The binder covers a continuous patch on its target, an HU family DNA-binding protein from a Gammaproteobacteria bacterium. HU proteins are small bacterial proteins that bind DNA and help to compact the chromosome. The patch is built mostly from two helices and the turn between them, with a short stretch of strand and loop along one edge. Its middle is greasy and finely textured, lined with alanine, valine, isoleucine and glycine. Its rim is polar, with several acidic residues.

No laboratory experiment stands behind what follows: the structures are models, and each effect was called from how a structure prediction model rated the interface.

Target sequence: MQKRDLVEHVRHEAGLTRKEAKSAVDAVLSGITQALTDGDSVVLTGFGSLSARHRAAYTARHPRTGEPVAVPARKHVVFKAGKLLNESVNG

Starting binder sequence: MSESIANLLNALVFLAAAFVRSALKEKDNKEAARKLRDAELILDSAIDQTKFSIKKSSGEDRREAKEFLAGLESFRKSTKKLRKKYES

Backbone model:
Amino acid sequence: MQKRDLVEHVRHEAGLTRKEAKSAVDAVLSGITQALTDGDSVVLTGFGSLSARHRAAYTARHPRTGEPVAVPARKHVVFKAGKLLNESVNG
Amino acid sequence: MSESIANLLNALVFLAAAFVRSALKEKDNKEAARKLRDAELILDSAIDQTKFSIKKSSGEDRREAKEFLAGLESFRKSTKKLRKKYES
């Protein structure tokens, strides 16, 4: 499923124009993206939650040489599927 | 509440309202109830996100988020009441 298929689904189910459905889908996706960028979590009841985990920079040792290796700070996005979504997938 | 979360919540309210309007046009009571249930799920997401934001806020921002939450809960309650009418 691509984004355009999701827009069509919303258009049909919510009785919106295609432009309105696209705008609503875009607003949800951009709101989620910006919230995660700002360090917030997003909770979508019945679907799941999204968060960004932060790991601080640290110094590790190379497993072969033992020399110090700088590991930079990083973030990655984590999705936790909700109970209802998991149940729906399993029938 | 941050501007990004506010934008997300406004989009969710818009969608919930659209599902309610679509349900009111349905001639099949079962389909109307299904669309109202979808609106309830959207509103539940908005409610839970607002509650999460309240925990992270203080002062005027917290007060504004609580007022927004009260509106969401009223909308959610009205949507459930309408759905039960279609299911009876």

The binder is a minibinder of 88 residues that uses two of its helices. Helix 1 lies over the greasy middle: its L8 packs against the target's V28, G31 and I32, its F14 against L16 and A24, and its F19 against E13 and A14. Helix 2 works the rim. There, R34 forms a salt bridge with the target's E13, K56 forms one with D40, and D44, S45, D48 and Q49 hydrogen-bond around V43 and T45.

### Candidate 1: F14A + F19I + R37E + F52E

Three of these edits replaced phenylalanines in contact with the target: F14 on L16 and A24, F19 on E13 and A14, and F52, on helix 2, against S41. The fourth, R37, had no steady contact. Together the edits were predicted to be harmful, and the starting design remained the parent. The model could not place this candidate reliably, so its new contacts cannot be read. A likely reason is the loss of aromatic bulk from the greasy patch, though the four effects cannot be separated.

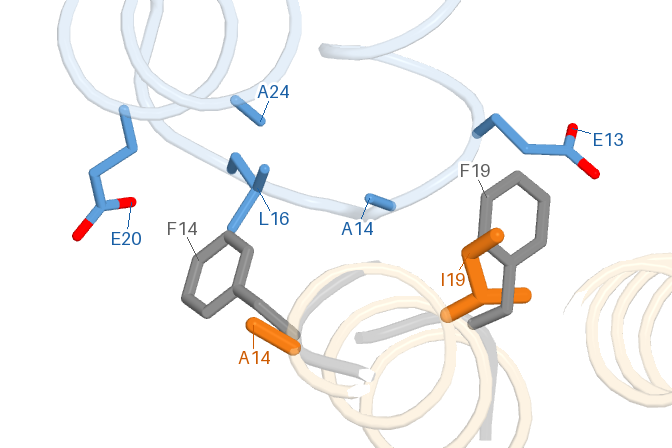
Binder edits F14A and F19I in close-up, with the old side chains gray, the new ones orange, and the target's E13, A14, L16, E20 and A24 blue. Each close-up shows one of several predicted models, with close polar atoms joined by dashes; the text counts only contacts that most of the models share.

### Candidate 2: R21A + R34M

R21, on helix 1, touched nothing steadily. R34, on helix 2, held the salt bridge with the target's E13. The pair was computed to be unfavorable, and the parent stayed as it was. Again the predicted placement was too uncertain to show what M34 did. Methionine carries no charge, so it cannot replace the salt bridge, and that probably contributed.

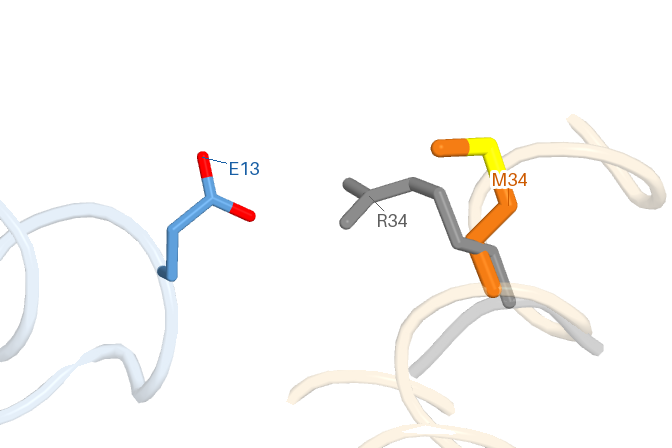
The binder's R34M edit beside E13 of the target.

### Candidate 3: L8K

L8 sits near the start of helix 1, and its side chain packed against V28, G31 and I32 in the target's greasy middle. This single edit was expected to reduce affinity severely, so the parent was kept. No trustworthy placement came back for K8. The plain inference is that a charged side chain is a poor match for a nonpolar surface.

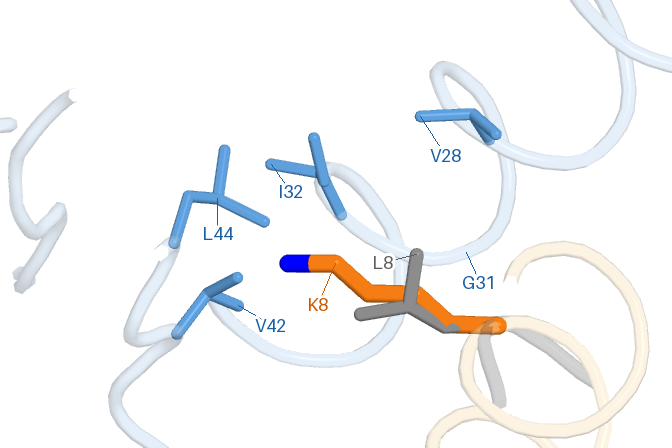
L8K laid onto the earlier design's pose, with the target's V28, G31, I32, V42 and L44.

### Candidate 4: S22N + F52M

S22, on helix 1, hydrogen-bonded to the backbone of the target's E13 and packed on A14. F52, on helix 2, rested on S41. The modelled interface improved, and this candidate became the parent. N22 kept the hydrogen bond and reached G15 as well as A14, while M52 packed on V43 instead of S41. K35 lost its own hydrogen bond to the backbone of E13. A nonpolar methionine suits a valine, but the pair alone does not show which edit mattered.

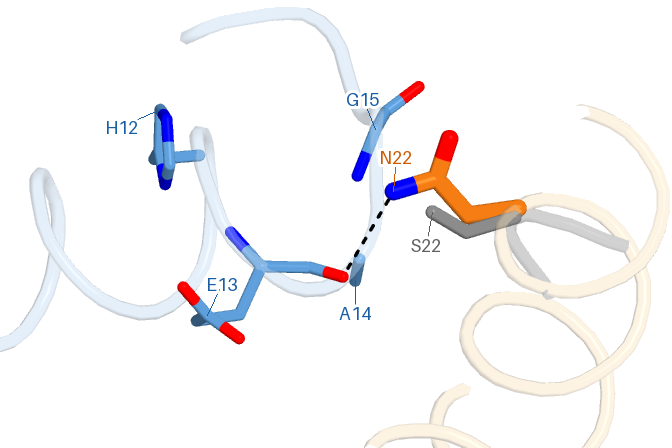
The binder's S22N edit near H12, E13, A14 and G15 of the target.

### Candidate 5: L8R + D48M

In the new parent, L8 packed on V28, G31, I32 and also V42. D48, on helix 2, hydrogen-bonded to the target's T45. This pair was predicted to destabilize the complex strongly, and it was set aside. The model gave no dependable position for either new side chain. Arginine, like lysine, brings charge to a nonpolar spot, which may explain much of the loss. The share due to D48M is unknown.

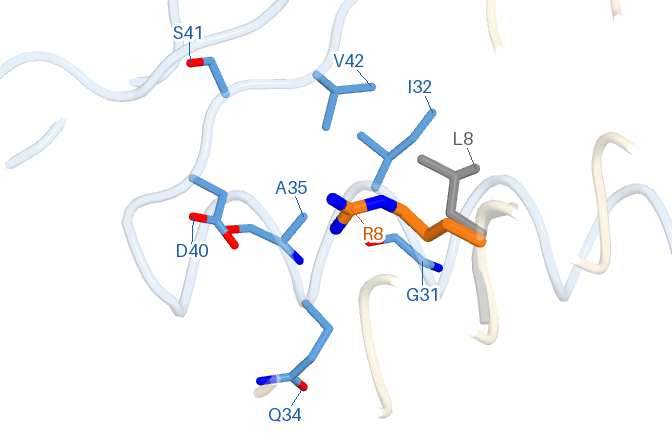
L8R laid onto the earlier design's pose, with the target's G31, I32, Q34, A35, D40, S41 and V42.

### Candidate 6: G71K

G71 lies on helix 3, away from the target, and had no steady contact with it. The edit was predicted to be helpful, and the candidate became the parent. K71 made no steady contact either, so the interface contacts do not explain the gain.

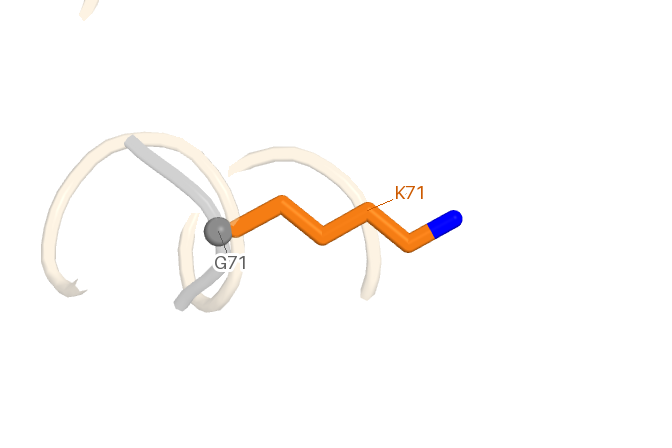
The binder's G71K edit, with no target residue close enough to be drawn.

### Candidate 7: N22S

This edit restored the starting residue at position 22, where N22 bonded to the backbone of the target's E13 and packed on A14 and G15. It was computed to be neutral, and the parent was retained. S22 kept the hydrogen bond and the contact with A14 but gave up G15. K35 regained its bond to the backbone of E13, while S45 lost a backbone hydrogen bond to T45. Both small polar residues seem to serve here. That hints that F52M did more than S22N in candidate 4, although F52M was never tried alone.

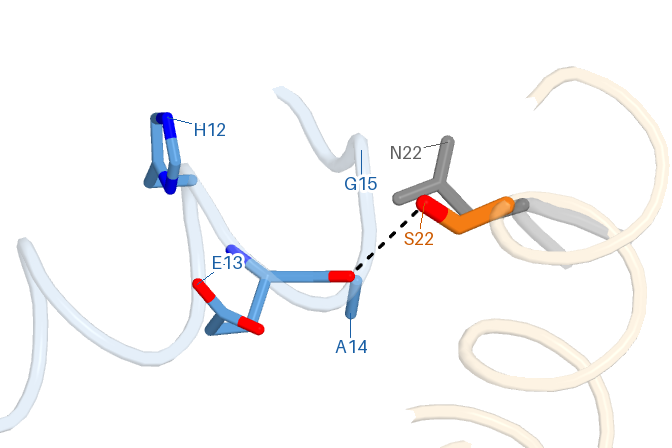
The binder's N22S edit near H12, E13, A14 and G15 of the target.

### Candidate 8: N22Q

The same asparagine was exchanged, with the same starting contacts: the backbone of E13, plus A14 and G15. The edit was predicted to be harmless, with no real change either way, and the parent stayed. Q22 still packed on A14 and G15 but lost the hydrogen bond. K35 took up a hydrogen bond to the backbone of E13 and a salt bridge with the same residue, which may have made up for it.

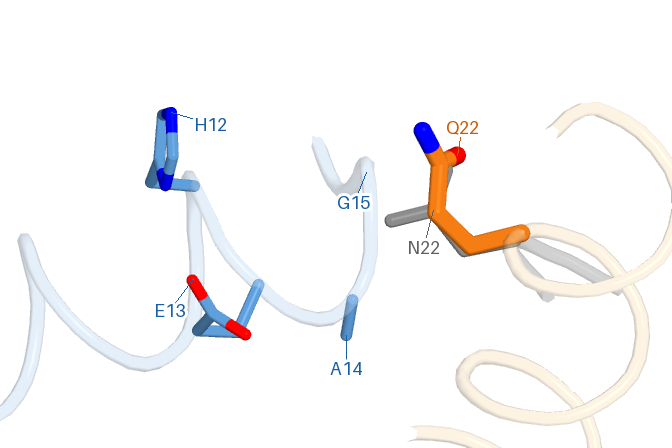
The binder's N22Q edit near H12, E13, A14 and G15 of the target.

### Candidate 9: F14I

F14, midway along helix 1, packed on the target's L16 and A24. Exchanged on its own, it was expected to reduce affinity by a large margin, and the parent was kept. I14 made no steady contact with the target. Isoleucine is also greasy, so greasiness alone does not appear to be enough; it is smaller than phenylalanine and has no aromatic ring.

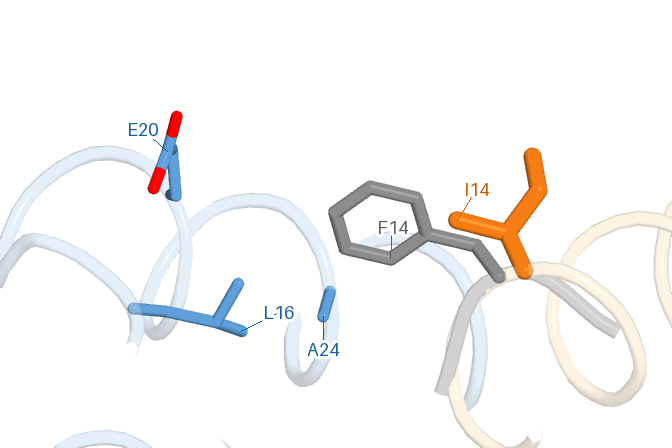
The binder's F14I edit near L16, E20 and A24 of the target.

### Candidate 10: I5K + A18F

I5, near the start of helix 1, only grazed A35 and D40 of the target. A18, further along the same helix, packed on L16. The modelled interface deteriorated badly, and the parent did not change. Neither new residue could be placed with confidence. Phenylalanine is much larger than alanine and may not fit beside L16, but K5 could equally be to blame.

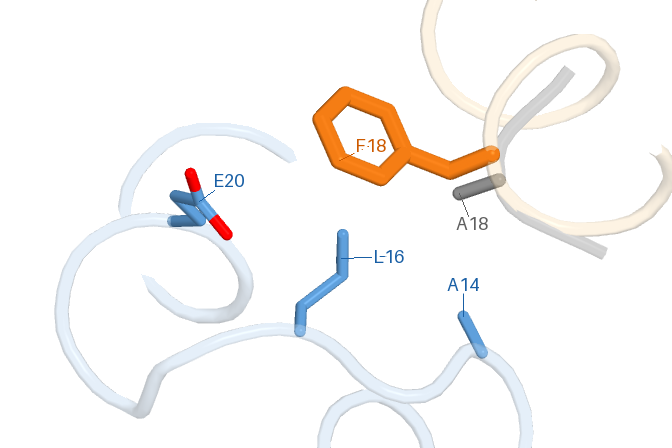
The binder's A18F edit near A14, L16 and E20 of the target.

### Candidate 11: D38T

The binder's D38, on helix 2, lay close to the target's E13, one negative charge near another. The edit was predicted to stabilize the complex, and this candidate became the parent. T38 made no steady contact. The likely benefit is therefore relief from repulsion, since threonine is uncharged.

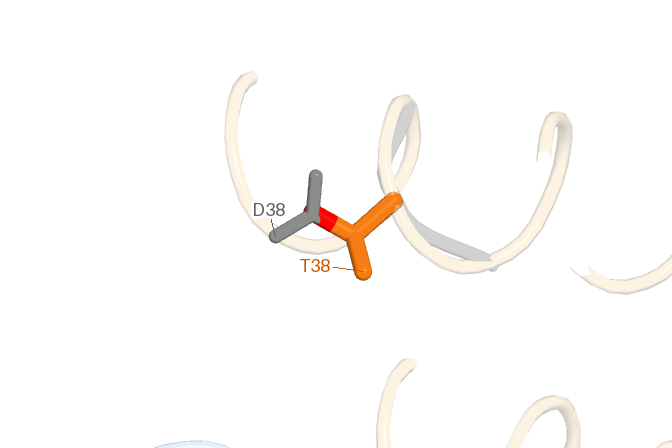
The binder's D38T edit, with no target residue close enough to be drawn.

### Candidate 12: S2N + L12M + D44P + S45P

S2 and L12 had only marginal contacts, with the target's D40 and V28. D44 packed on T45 and bonded to it through its backbone. S45 packed on L44, and its side chain bonded to the backbone of T45. The set was computed to be highly unfavorable, and the parent stood. P44 and P45 still packed along L44 and T45, but both hydrogen bonds were gone, as was S4's bond to the target's D38. Proline has no side-chain hydroxyl to replace serine's, so lost polar contacts are a plausible cause. N2 and M12 were still marginal, now near D38 and L44.

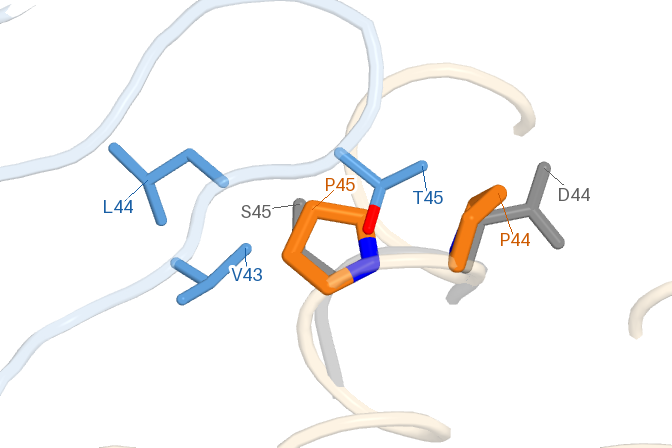
The binder's D44P and S45P edits near V43, L44 and T45 of the target.

### Candidate 13: F14M + D44L

In the parent, F14 packed on L16, E20 and A24, while D44 both packed on T45 and bonded to it through its backbone. The pair was predicted to be harmful, and the parent was kept. M14 held on to A24 alone, and L44 still packed on T45 but without the hydrogen bond. Methionine lacks the aromatic ring, which fits the lost contacts, but the two edits cannot be told apart.

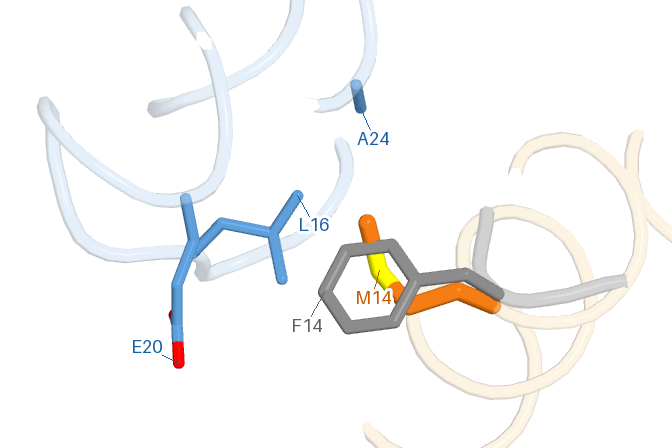
The binder's F14M edit near L16, E20 and A24 of the target.

### Candidate 14: F19K

F19, towards the end of helix 1, packed on the target's E13 and A14. This lone edit was predicted to destabilize the complex greatly, and the parent remained. K19 had no reliable position. Lysine could in principle attract E13, yet that evidently did not make up for the lost aromatic packing.

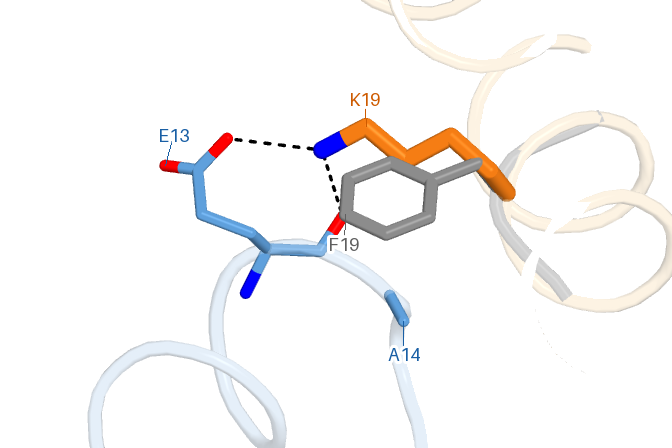
The binder's F19K edit near E13 and A14 of the target.

### Candidate 15: L24K + E26T

L24, at the end of helix 1, and E26, in the loop after it, had no steady contact with the target. The modelled interface held steady, and the parent was left unchanged. K24 and T26 touched nothing steadily either, which agrees with the flat result.

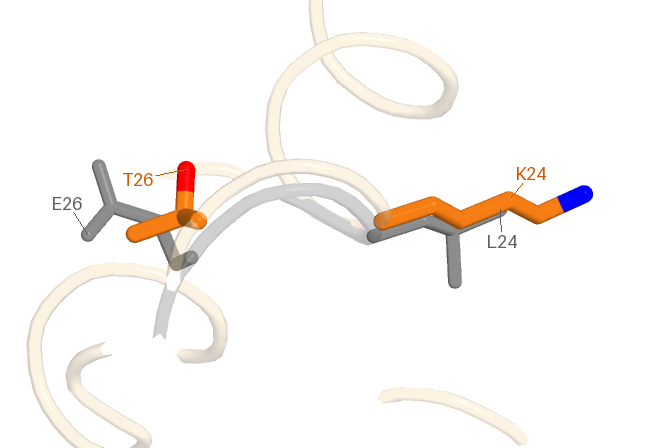
The binder's L24K and E26T edits, with no target residue close enough to be drawn.

### Candidate 16: S4E + F14L + N22Y + R34I

All four positions were in contact. S4 packed on Q34 and bonded to the target's D38, F14 packed on L16, E20 and A24, N22 bonded to the backbone of E13, and R34 formed its salt bridge with E13. Together the edits were expected to reduce affinity drastically, and the parent was kept. The new side chains could not be located with any certainty. One sure loss of chemistry is the salt bridge, because isoleucine is uncharged, but the blame cannot be divided.

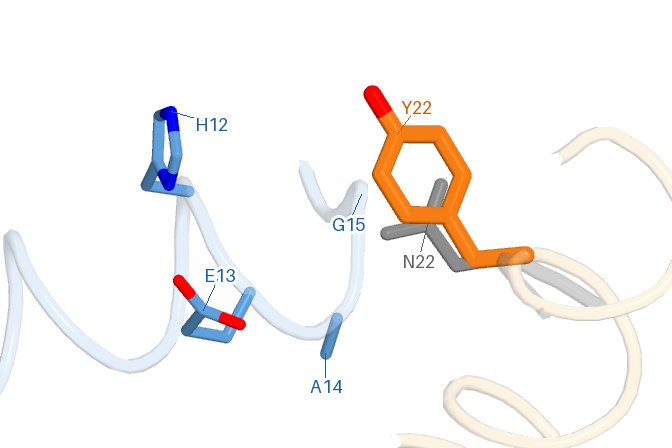
The binder's N22Y edit near H12, E13, A14 and G15 of the target.

### Candidate 17: E3Q + L8M + D48A + E73K

E3, on helix 1, and E73, on helix 3, had no steady contact. L8 packed on V28, G31 and I32, and D48 hydrogen-bonded to T45. The set was computed to be favorable, and it became the parent. M8 kept V28 and G31 but not I32, and A48 only skimmed V43. I5 gained Q34 and L12 gained V28, while S4 lost its bond to the target's D38. Methionine is nonpolar like leucine, which may be why position 8 tolerated it. Which edit brought the gain is unknown.

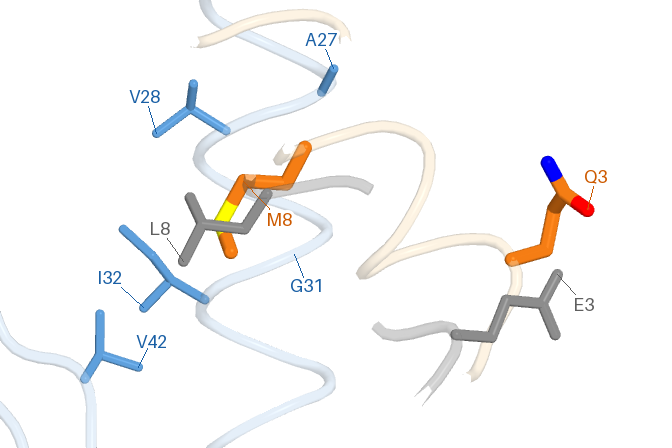
The binder's E3Q and L8M edits near A27, V28, G31, I32 and V42 of the target.

### Candidate 18: S2H + I5Q + M8H + S45L

S2 barely met Q34, I5 packed on Q34 and A35, M8 packed on V28 and G31, and S45's side chain bonded to the backbone of T45. The modelled interface deteriorated sharply, and the parent stayed in place. The whole pose shifted: H8 bonded to S30, L45 packed on V28 and I32, and Q5 and H2 held nothing steadily. Polar residues at positions 5 and 8 probably weakened the greasy contact, though the shift blurs any single cause.

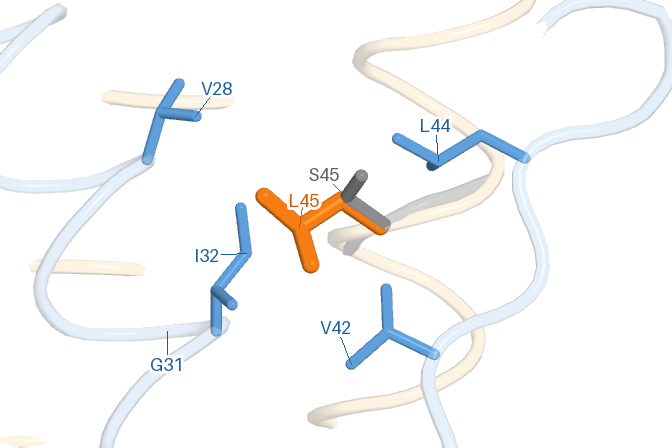
The binder's S45L edit, with the old binder laid onto the new pose, near V28, G31, I32, V42 and L44 of the target.

### The best design and what this target wants

The overall best was candidate 17, predicted to be far better than the starting design.

Final binder sequence: MSQSIANMLNALVFLAAAFVRNALKEKDNKEAARKLRTAELILDSAIAQTKMSIKKSSGEDRREAKEFLAKLKSFRKSTKKLRKKYES

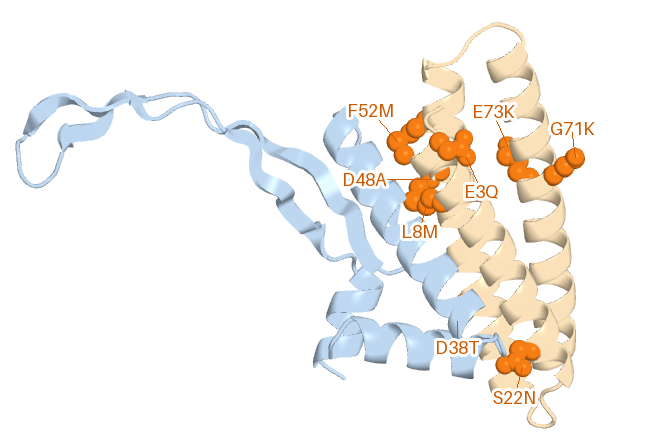
The whole final complex, target pale blue and binder pale orange, with the side chains that differ from the start as orange spheres.

The predictions favor a greasy helix 1 against V28, G31, A24 and L16 of the target. Position 8 calls for a flexible nonpolar side chain: leucine and methionine both served, lysine alone was very costly, and arginine and histidine appeared only in losing sets. Position 14 favors phenylalanine. Isoleucine failed there alone, and alanine, methionine and leucine failed in company. Position 19 also favors phenylalanine, with lysine clearly harmful and isoleucine doubtful. Position 5 probably wants to stay nonpolar, and position 18 small, but neither was tested alone.

At position 22, serine, asparagine and glutamine were interchangeable, while tyrosine is suspect. On helix 2, R34 is best kept for its salt bridge with E13, since both uncharged replacements came in losing sets. An acidic residue at position 38, close to E13, is best avoided. D44 and S45 look worth keeping beside T45, with the same caution about combined edits. The hydrogen bond from D48 seems dispensable, and methionine at position 52 is a reasonable choice near V43.

Finally, G71K helped without touching the target, so contacts alone do not account for every predicted gain.